Substitutions in a minibinder against a Prunus Copia-like protein

A methionine on one of the target's helices marked the binding site, flanked by a glutamine, a valine and a lysine. The target was a retrotransposon Copia-like N-terminal domain-containing protein from Prunus, possibly a single domain of it, and the binder was a 77-residue minibinder. All structures and effects described here were computed, and none was confirmed by experiment.

Target sequence: MGEKVESTTTVTNATTTIISESEANPNMKLCSVLLTGFNYIPWSRAVTLALGGKSKLEYINGKIPAPDDGDPKFEEWLSKDQLVMSWILNSMGPQVAKMFSYSDSSQNLWESLKEMYEQQDNAARIFELKREIAEA

Starting binder sequence: SIEELLKEIDEVLEELAEILPGIDEEKLEELRKLAKENPMMLMAVMLMLSEQIKPENQDIFDRFVDAMQKYKKARSQ

In the starting model, binder helices 3 and 4 met around that methionine, Met99. Helix 3 also extended across the target's Met116, Ile126 and Phe38, while helix 2 lay near its Arg125 and Ile133. Each mutant was made from, and compared with, the best design so far.

In the Q69H mutant, the predicted interaction with the target was strengthened. Gln69, on binder helix 4, had hydrogen-bonded to the backbone of target Met99, whereas histidine rested against target Tyr102. Pairing two aromatic rings may have been worth more than the lost bond, although contacts along helix 2 also changed. Q69H was carried forward.

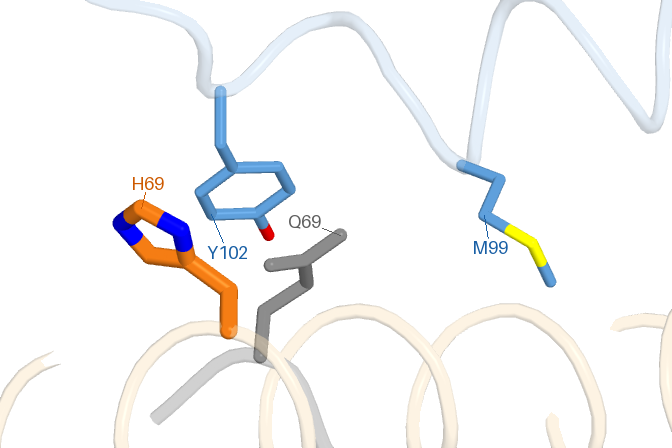
Q69H near target Met99 and Tyr102, with the old side chain in gray, the new one in orange and target residues in blue. Each close-up shows one of several predicted models, with close polar atoms joined by dashes; the text follows the consensus of the predictions, so the two can differ.

In models of the complex, the M43Y mutant bound less favorably than the best design so far. Met43, on binder helix 3, had lain against target Met99, and tyrosine reached both Met99 and Met116. Despite the added contact, a rigid ring perhaps fitted between these methionines less well than a flexible chain.

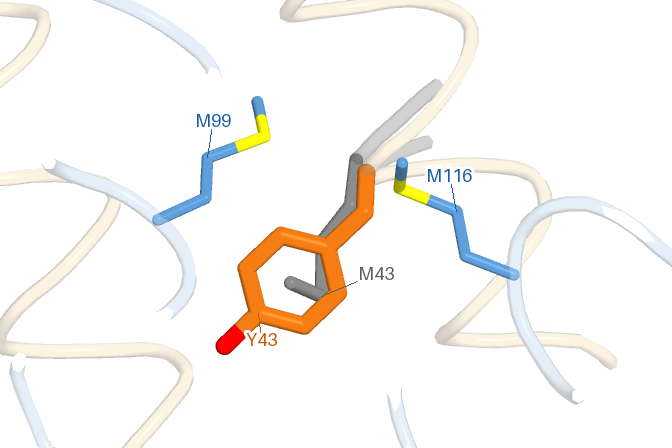
M43Y with target Met99 and Met116.

The prediction for S50R was, in a word, worse. Ser50 of helix 3 had sat against target Gln95, but arginine found no stable partner, and binder helix 2 lost contacts with target Leu129 and Glu132. The long, charged side chain was probably hard to accommodate there.

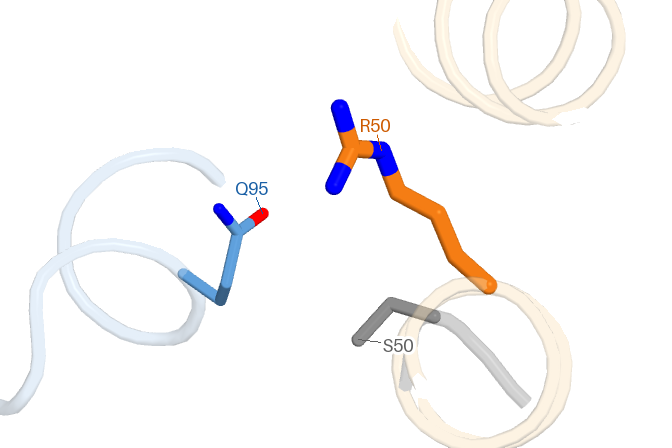
S50R with target Gln95.

In the L49Y mutant, the predicted interaction was preserved. Leu49 of helix 3 had touched target Ile133, while tyrosine touched Leu129 and the binder shifted position. One hydrophobic partner apparently stood in for another, and leucine was retained.

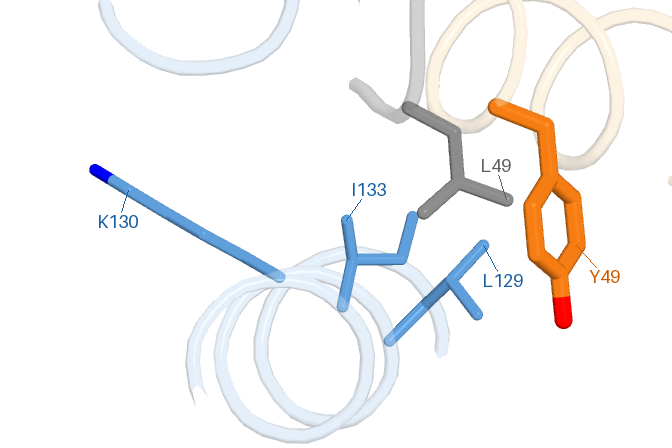
L49Y with target Leu129, Lys130 and Ile133.

The M43T mutant was modelled to bind less favorably. Threonine, like tyrosine, kept the contact with target Met99 and added Met116, so the contacts did not explain the decline. With both a larger and a smaller residue scoring below it, methionine seemed to suit this position through its pliable, nonpolar chain.

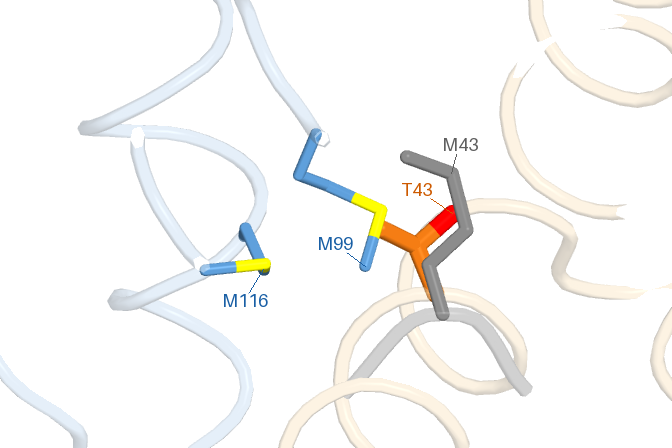
M43T with target Met99 and Met116.

For D62Q, the computed outcome was worse. Asp62 of helix 4 had formed a salt bridge with target Lys98. Glutamine still touched the lysine but could not pair with its charge, a likely reason for the decline.

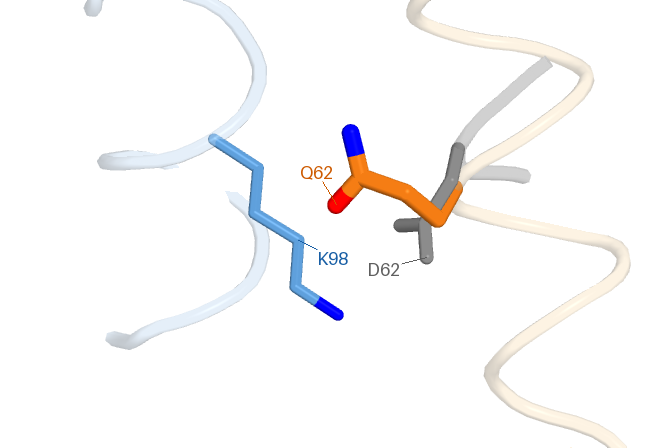
D62Q with target Lys98.

In the L47V mutant, the predicted interaction was weakened. Leucine and valine at this helix 3 position both contacted target Gln95, Val96 and Met99. The unchanged partners offered no explanation, though the shorter, branched valine may have filled the space less snugly.

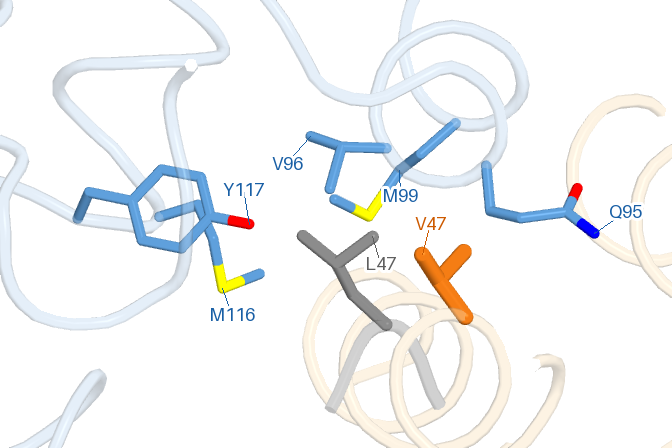
L47V with target Gln95, Val96, Met99, Met116 and Tyr117.

In the modelled complex, S50A bound about as favorably as the best design so far. Alanine sat against target Gln95 just as serine had. Together with the arginine result, this suggested that small size mattered more than the hydroxyl group. Serine was retained.

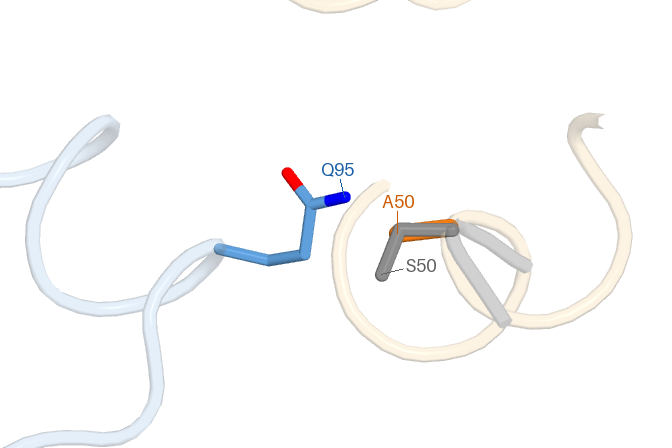
S50A with target Gln95.

The prediction for M40L+L49T came out worse. On helix 3, Met40 had contacted target Glu115, Met116 and Gln119, whereas leucine kept Met116 and turned toward Phe100 and Ser112. Thr49 only grazed target Ile133, which Leu49 had packed against. Either the rearrangement or the smaller hydrophobic surface could have been responsible.

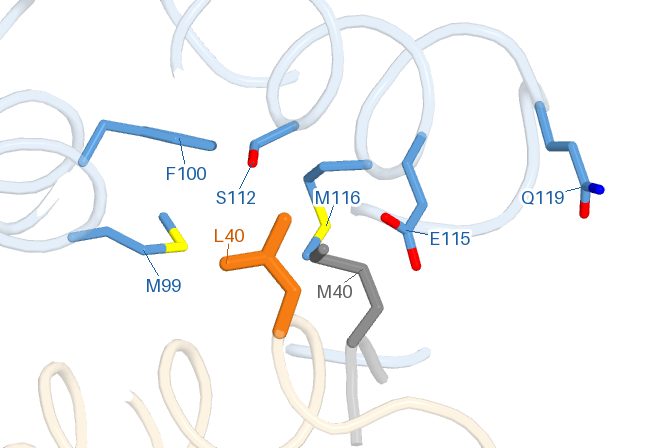
M40L with target Met99, Phe100, Ser112, Glu115, Met116 and Gln119.

In the F64I mutant, the predicted interaction was greatly weakened. Phe64 of helix 4 had made only glancing contact with target Met99, and isoleucine made no lasting contact. So small a change hardly accounted for so large an effect. The ring may instead have supported the binder's own helices in their binding arrangement.

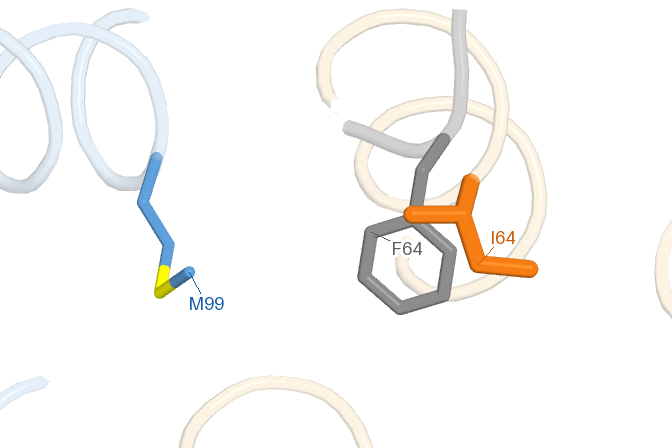
F64I with target Met99.

In models of the complex, F61W bound more favorably. Phe61 of helix 4 had lain against target Gln95, Lys98 and Met99. Tryptophan kept all three and added a hydrogen bond to the Gln95 backbone, which its indole NH can donate and phenylalanine cannot. The binder also shifted, bringing helix 3 against target Tyr117, Gln120 and Ala123 and breaking the salt bridge between binder Glu30 and target Arg125. Both the new bond and the repositioning may have contributed. F61W was carried forward alongside Q69H.

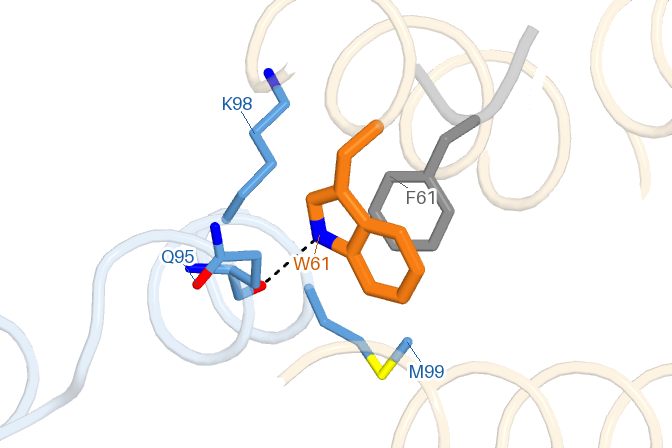
F61W with target Gln95, Lys98 and Met99.

The computed effect of M40K+M48Q was neutral. Lys40 traded methionine's packing on target Glu115 and Met116 for a salt bridge with Glu115. Gln48, also on helix 3, kept the contacts of Met48 with target Phe38, Gln120 and Ala124 and hydrogen-bonded to the Gln120 backbone. The polar bonds may have offset the loss of nonpolar surface, or the two substitutions may have cancelled. Neither was kept.

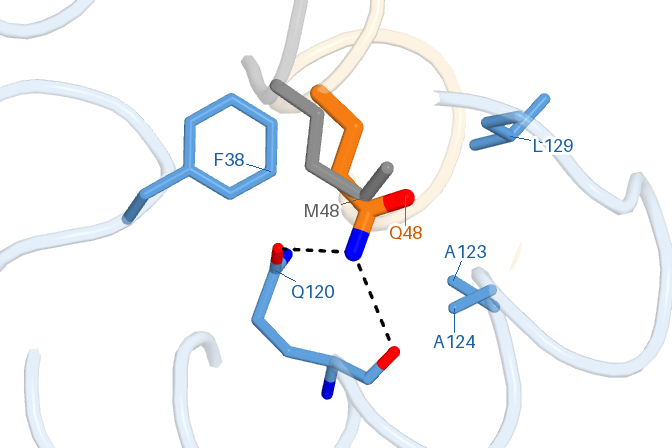
M48Q with target Phe38, Gln120, Ala123, Ala124 and Leu129.

In the D62E+V65S mutant, the predicted interaction was weakened. Glu62 touched target Lys98, as Asp62 did in the shifted complex. Val65 of helix 4 had covered both Lys98 and Met99, but serine reached only Lys98, and binder Glu51 lost its hydrogen bond to target Thr36. Uncovering Met99 was a plausible cause, though the substitutions were not tested separately.

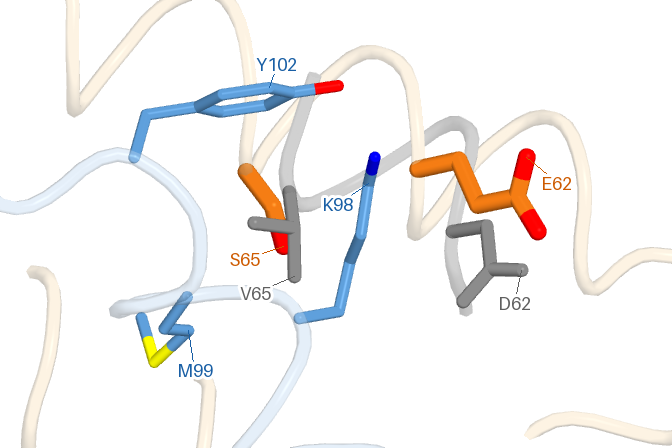
D62E+V65S with target Lys98, Met99 and Tyr102.

The M48L mutant was modelled to bind less favorably. Leucine stayed on target Phe38 but exchanged Gln120 and Ala124 for Gly37 and Lys130. Its branched chain apparently could not follow the path taken by methionine or glutamine.

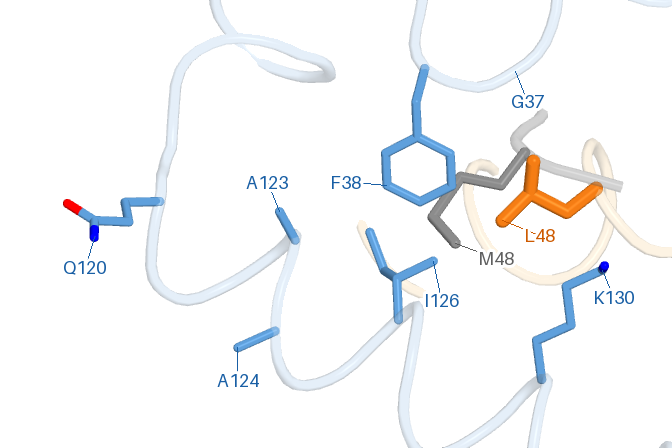
M48L with target Gly37, Phe38, Gln120, Ala123, Ala124, Ile126 and Lys130.

For L34F+D66N, the prediction was worse. Leu34 of helix 2 had no regular target partner, and phenylalanine merely brushed target Ile126. Asp66 of helix 4 had formed a salt bridge with target Lys98 and a hydrogen bond with Tyr102, and asparagine kept neither. The hydrogen bonds from binder Glu51 and Trp61 also disappeared. Removing the charge seemed the likelier cause, but it was not isolated.

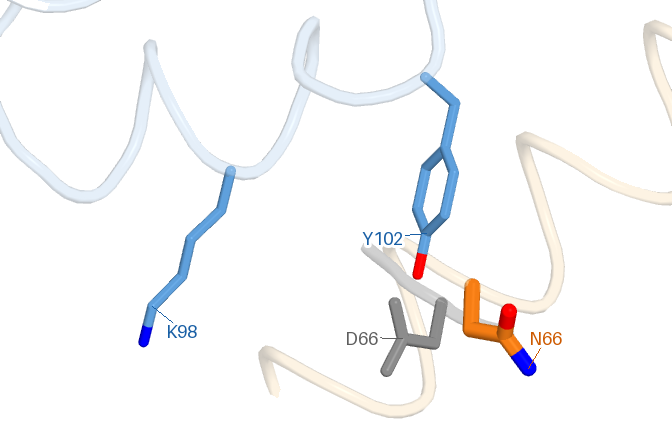
D66N with target Lys98 and Tyr102.

In the E30Q+Q58V mutant, the predicted interaction was strengthened. Glu30 of helix 2 had scarcely reached target Phe127, and glutamine had no steady partner. Gln58 of helix 4 had hydrogen-bonded to target Gln95, which valine only grazed, while binder Met48 gained a contact with target Ala123. These contacts did not readily explain the gain, and neither substitution could be credited alone. Both were carried forward.

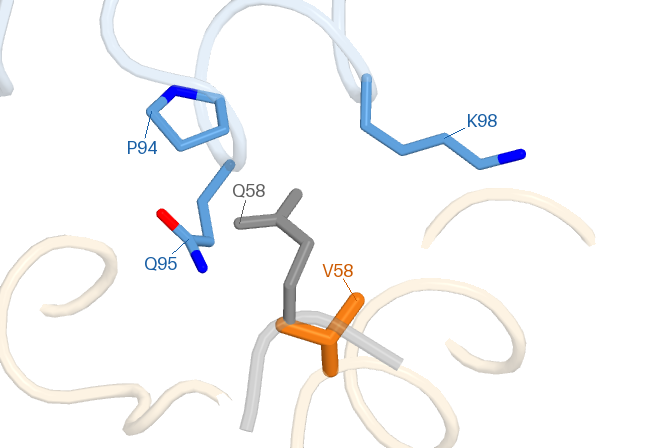
Q58V with target Pro94, Gln95 and Lys98.

In the modelled complex, K33R bound about as favorably as the best design so far. Neither lysine nor arginine at this helix 2 position engaged the target consistently, and the charge was unchanged. Lysine was retained.

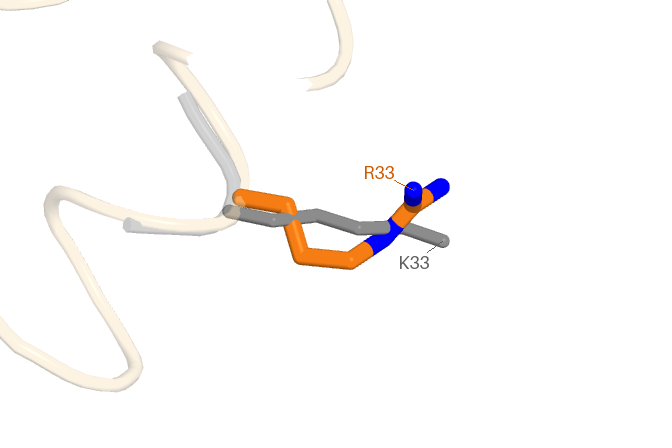
K33R, with no target residue close enough to be drawn.

The prediction for S76A was, in a word, neutral. This position, at the end of helix 4, made no sustained target contact as either residue, so the hydroxyl presumably had little to offer. Serine was retained.

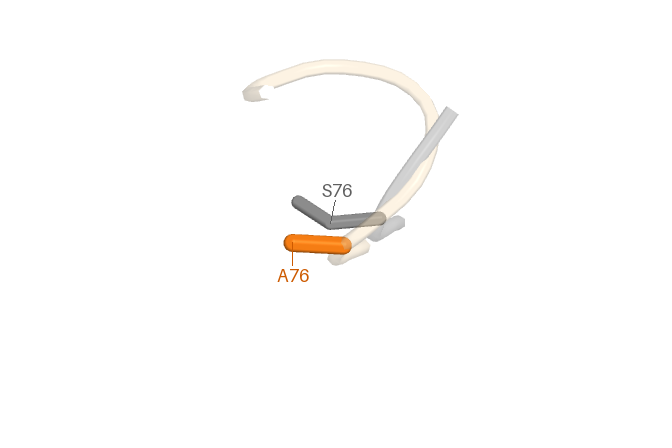
S76A, with no target residue close enough to be drawn.

In the M48Y mutant, the predicted interaction was weakened. Tyrosine kept target Phe38 and Ala124, lost Ala123, added Gln120, Leu129 and Lys130, and hydrogen-bonded to the backbones of Lys130 and Arg131. Those additions did not account for a decline. As with leucine, a side chain wider than methionine may have fitted poorly beside Phe38.

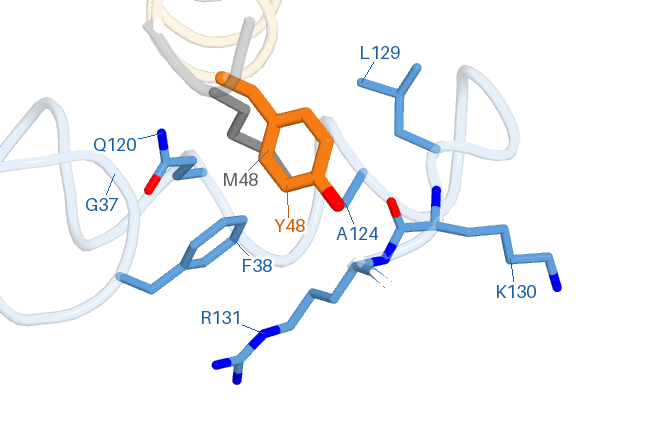
M48Y with target Gly37, Phe38, Gln120, Ala124, Leu129, Lys130 and Arg131.

The best design overall was E30Q+Q58V+F61W+Q69H. Its interface was modelled with confidence, and its predicted binding was far more favorable than that of the starting design.

Final binder sequence: SIEELLKEIDEVLEELAEILPGIDEEKLEQLRKLAKENPMMLMAVMLMLSEQIKPENVDIWDRFVDAMHKYKKARSQ

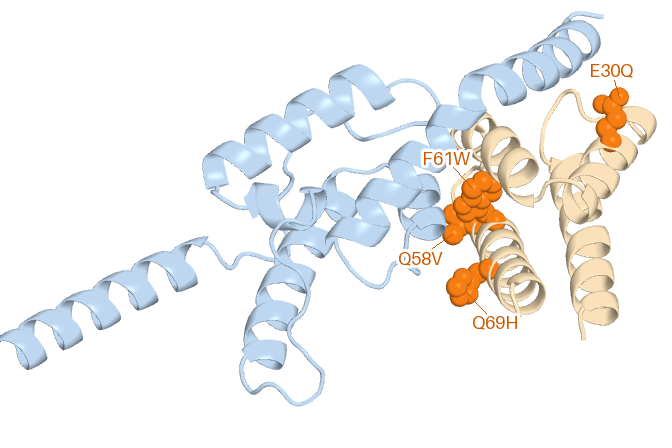
The final complex, with the target in pale blue, the binder in pale orange and side chains that differ from the start as orange spheres.

Taken together, the predictions favored a binder that enclosed target Met99 with nonpolar side chains and placed polar partners around them. On helix 4, this meant tryptophan at 61 to cover Met99 and bond to the Gln95 backbone, and histidine at 69 against target Tyr102. Aspartates at 62 and 66 beside target Lys98, and valine at 65, also appeared useful, although the evidence for 65 and 66 came from paired substitutions. Gln30 and Val58 were favored as a pair, for unclear reasons.

On helix 3, the predictions favored flexible methionine at 43 against target Met99 and Met116, leucine at 47 against Val96, a small residue at 50, and a slender, unbranched chain at 48 beside Phe38. Binder Glu51 hydrogen-bonded to target Thr36 but was never varied. The models argued against rings or branched residues at 43 and 48, a shorter chain at 47, arginine at 50, removal of negative charge near Lys98 and, most strongly, isoleucine in place of Phe64. Additional contacts alone were no reliable sign of better predicted binding.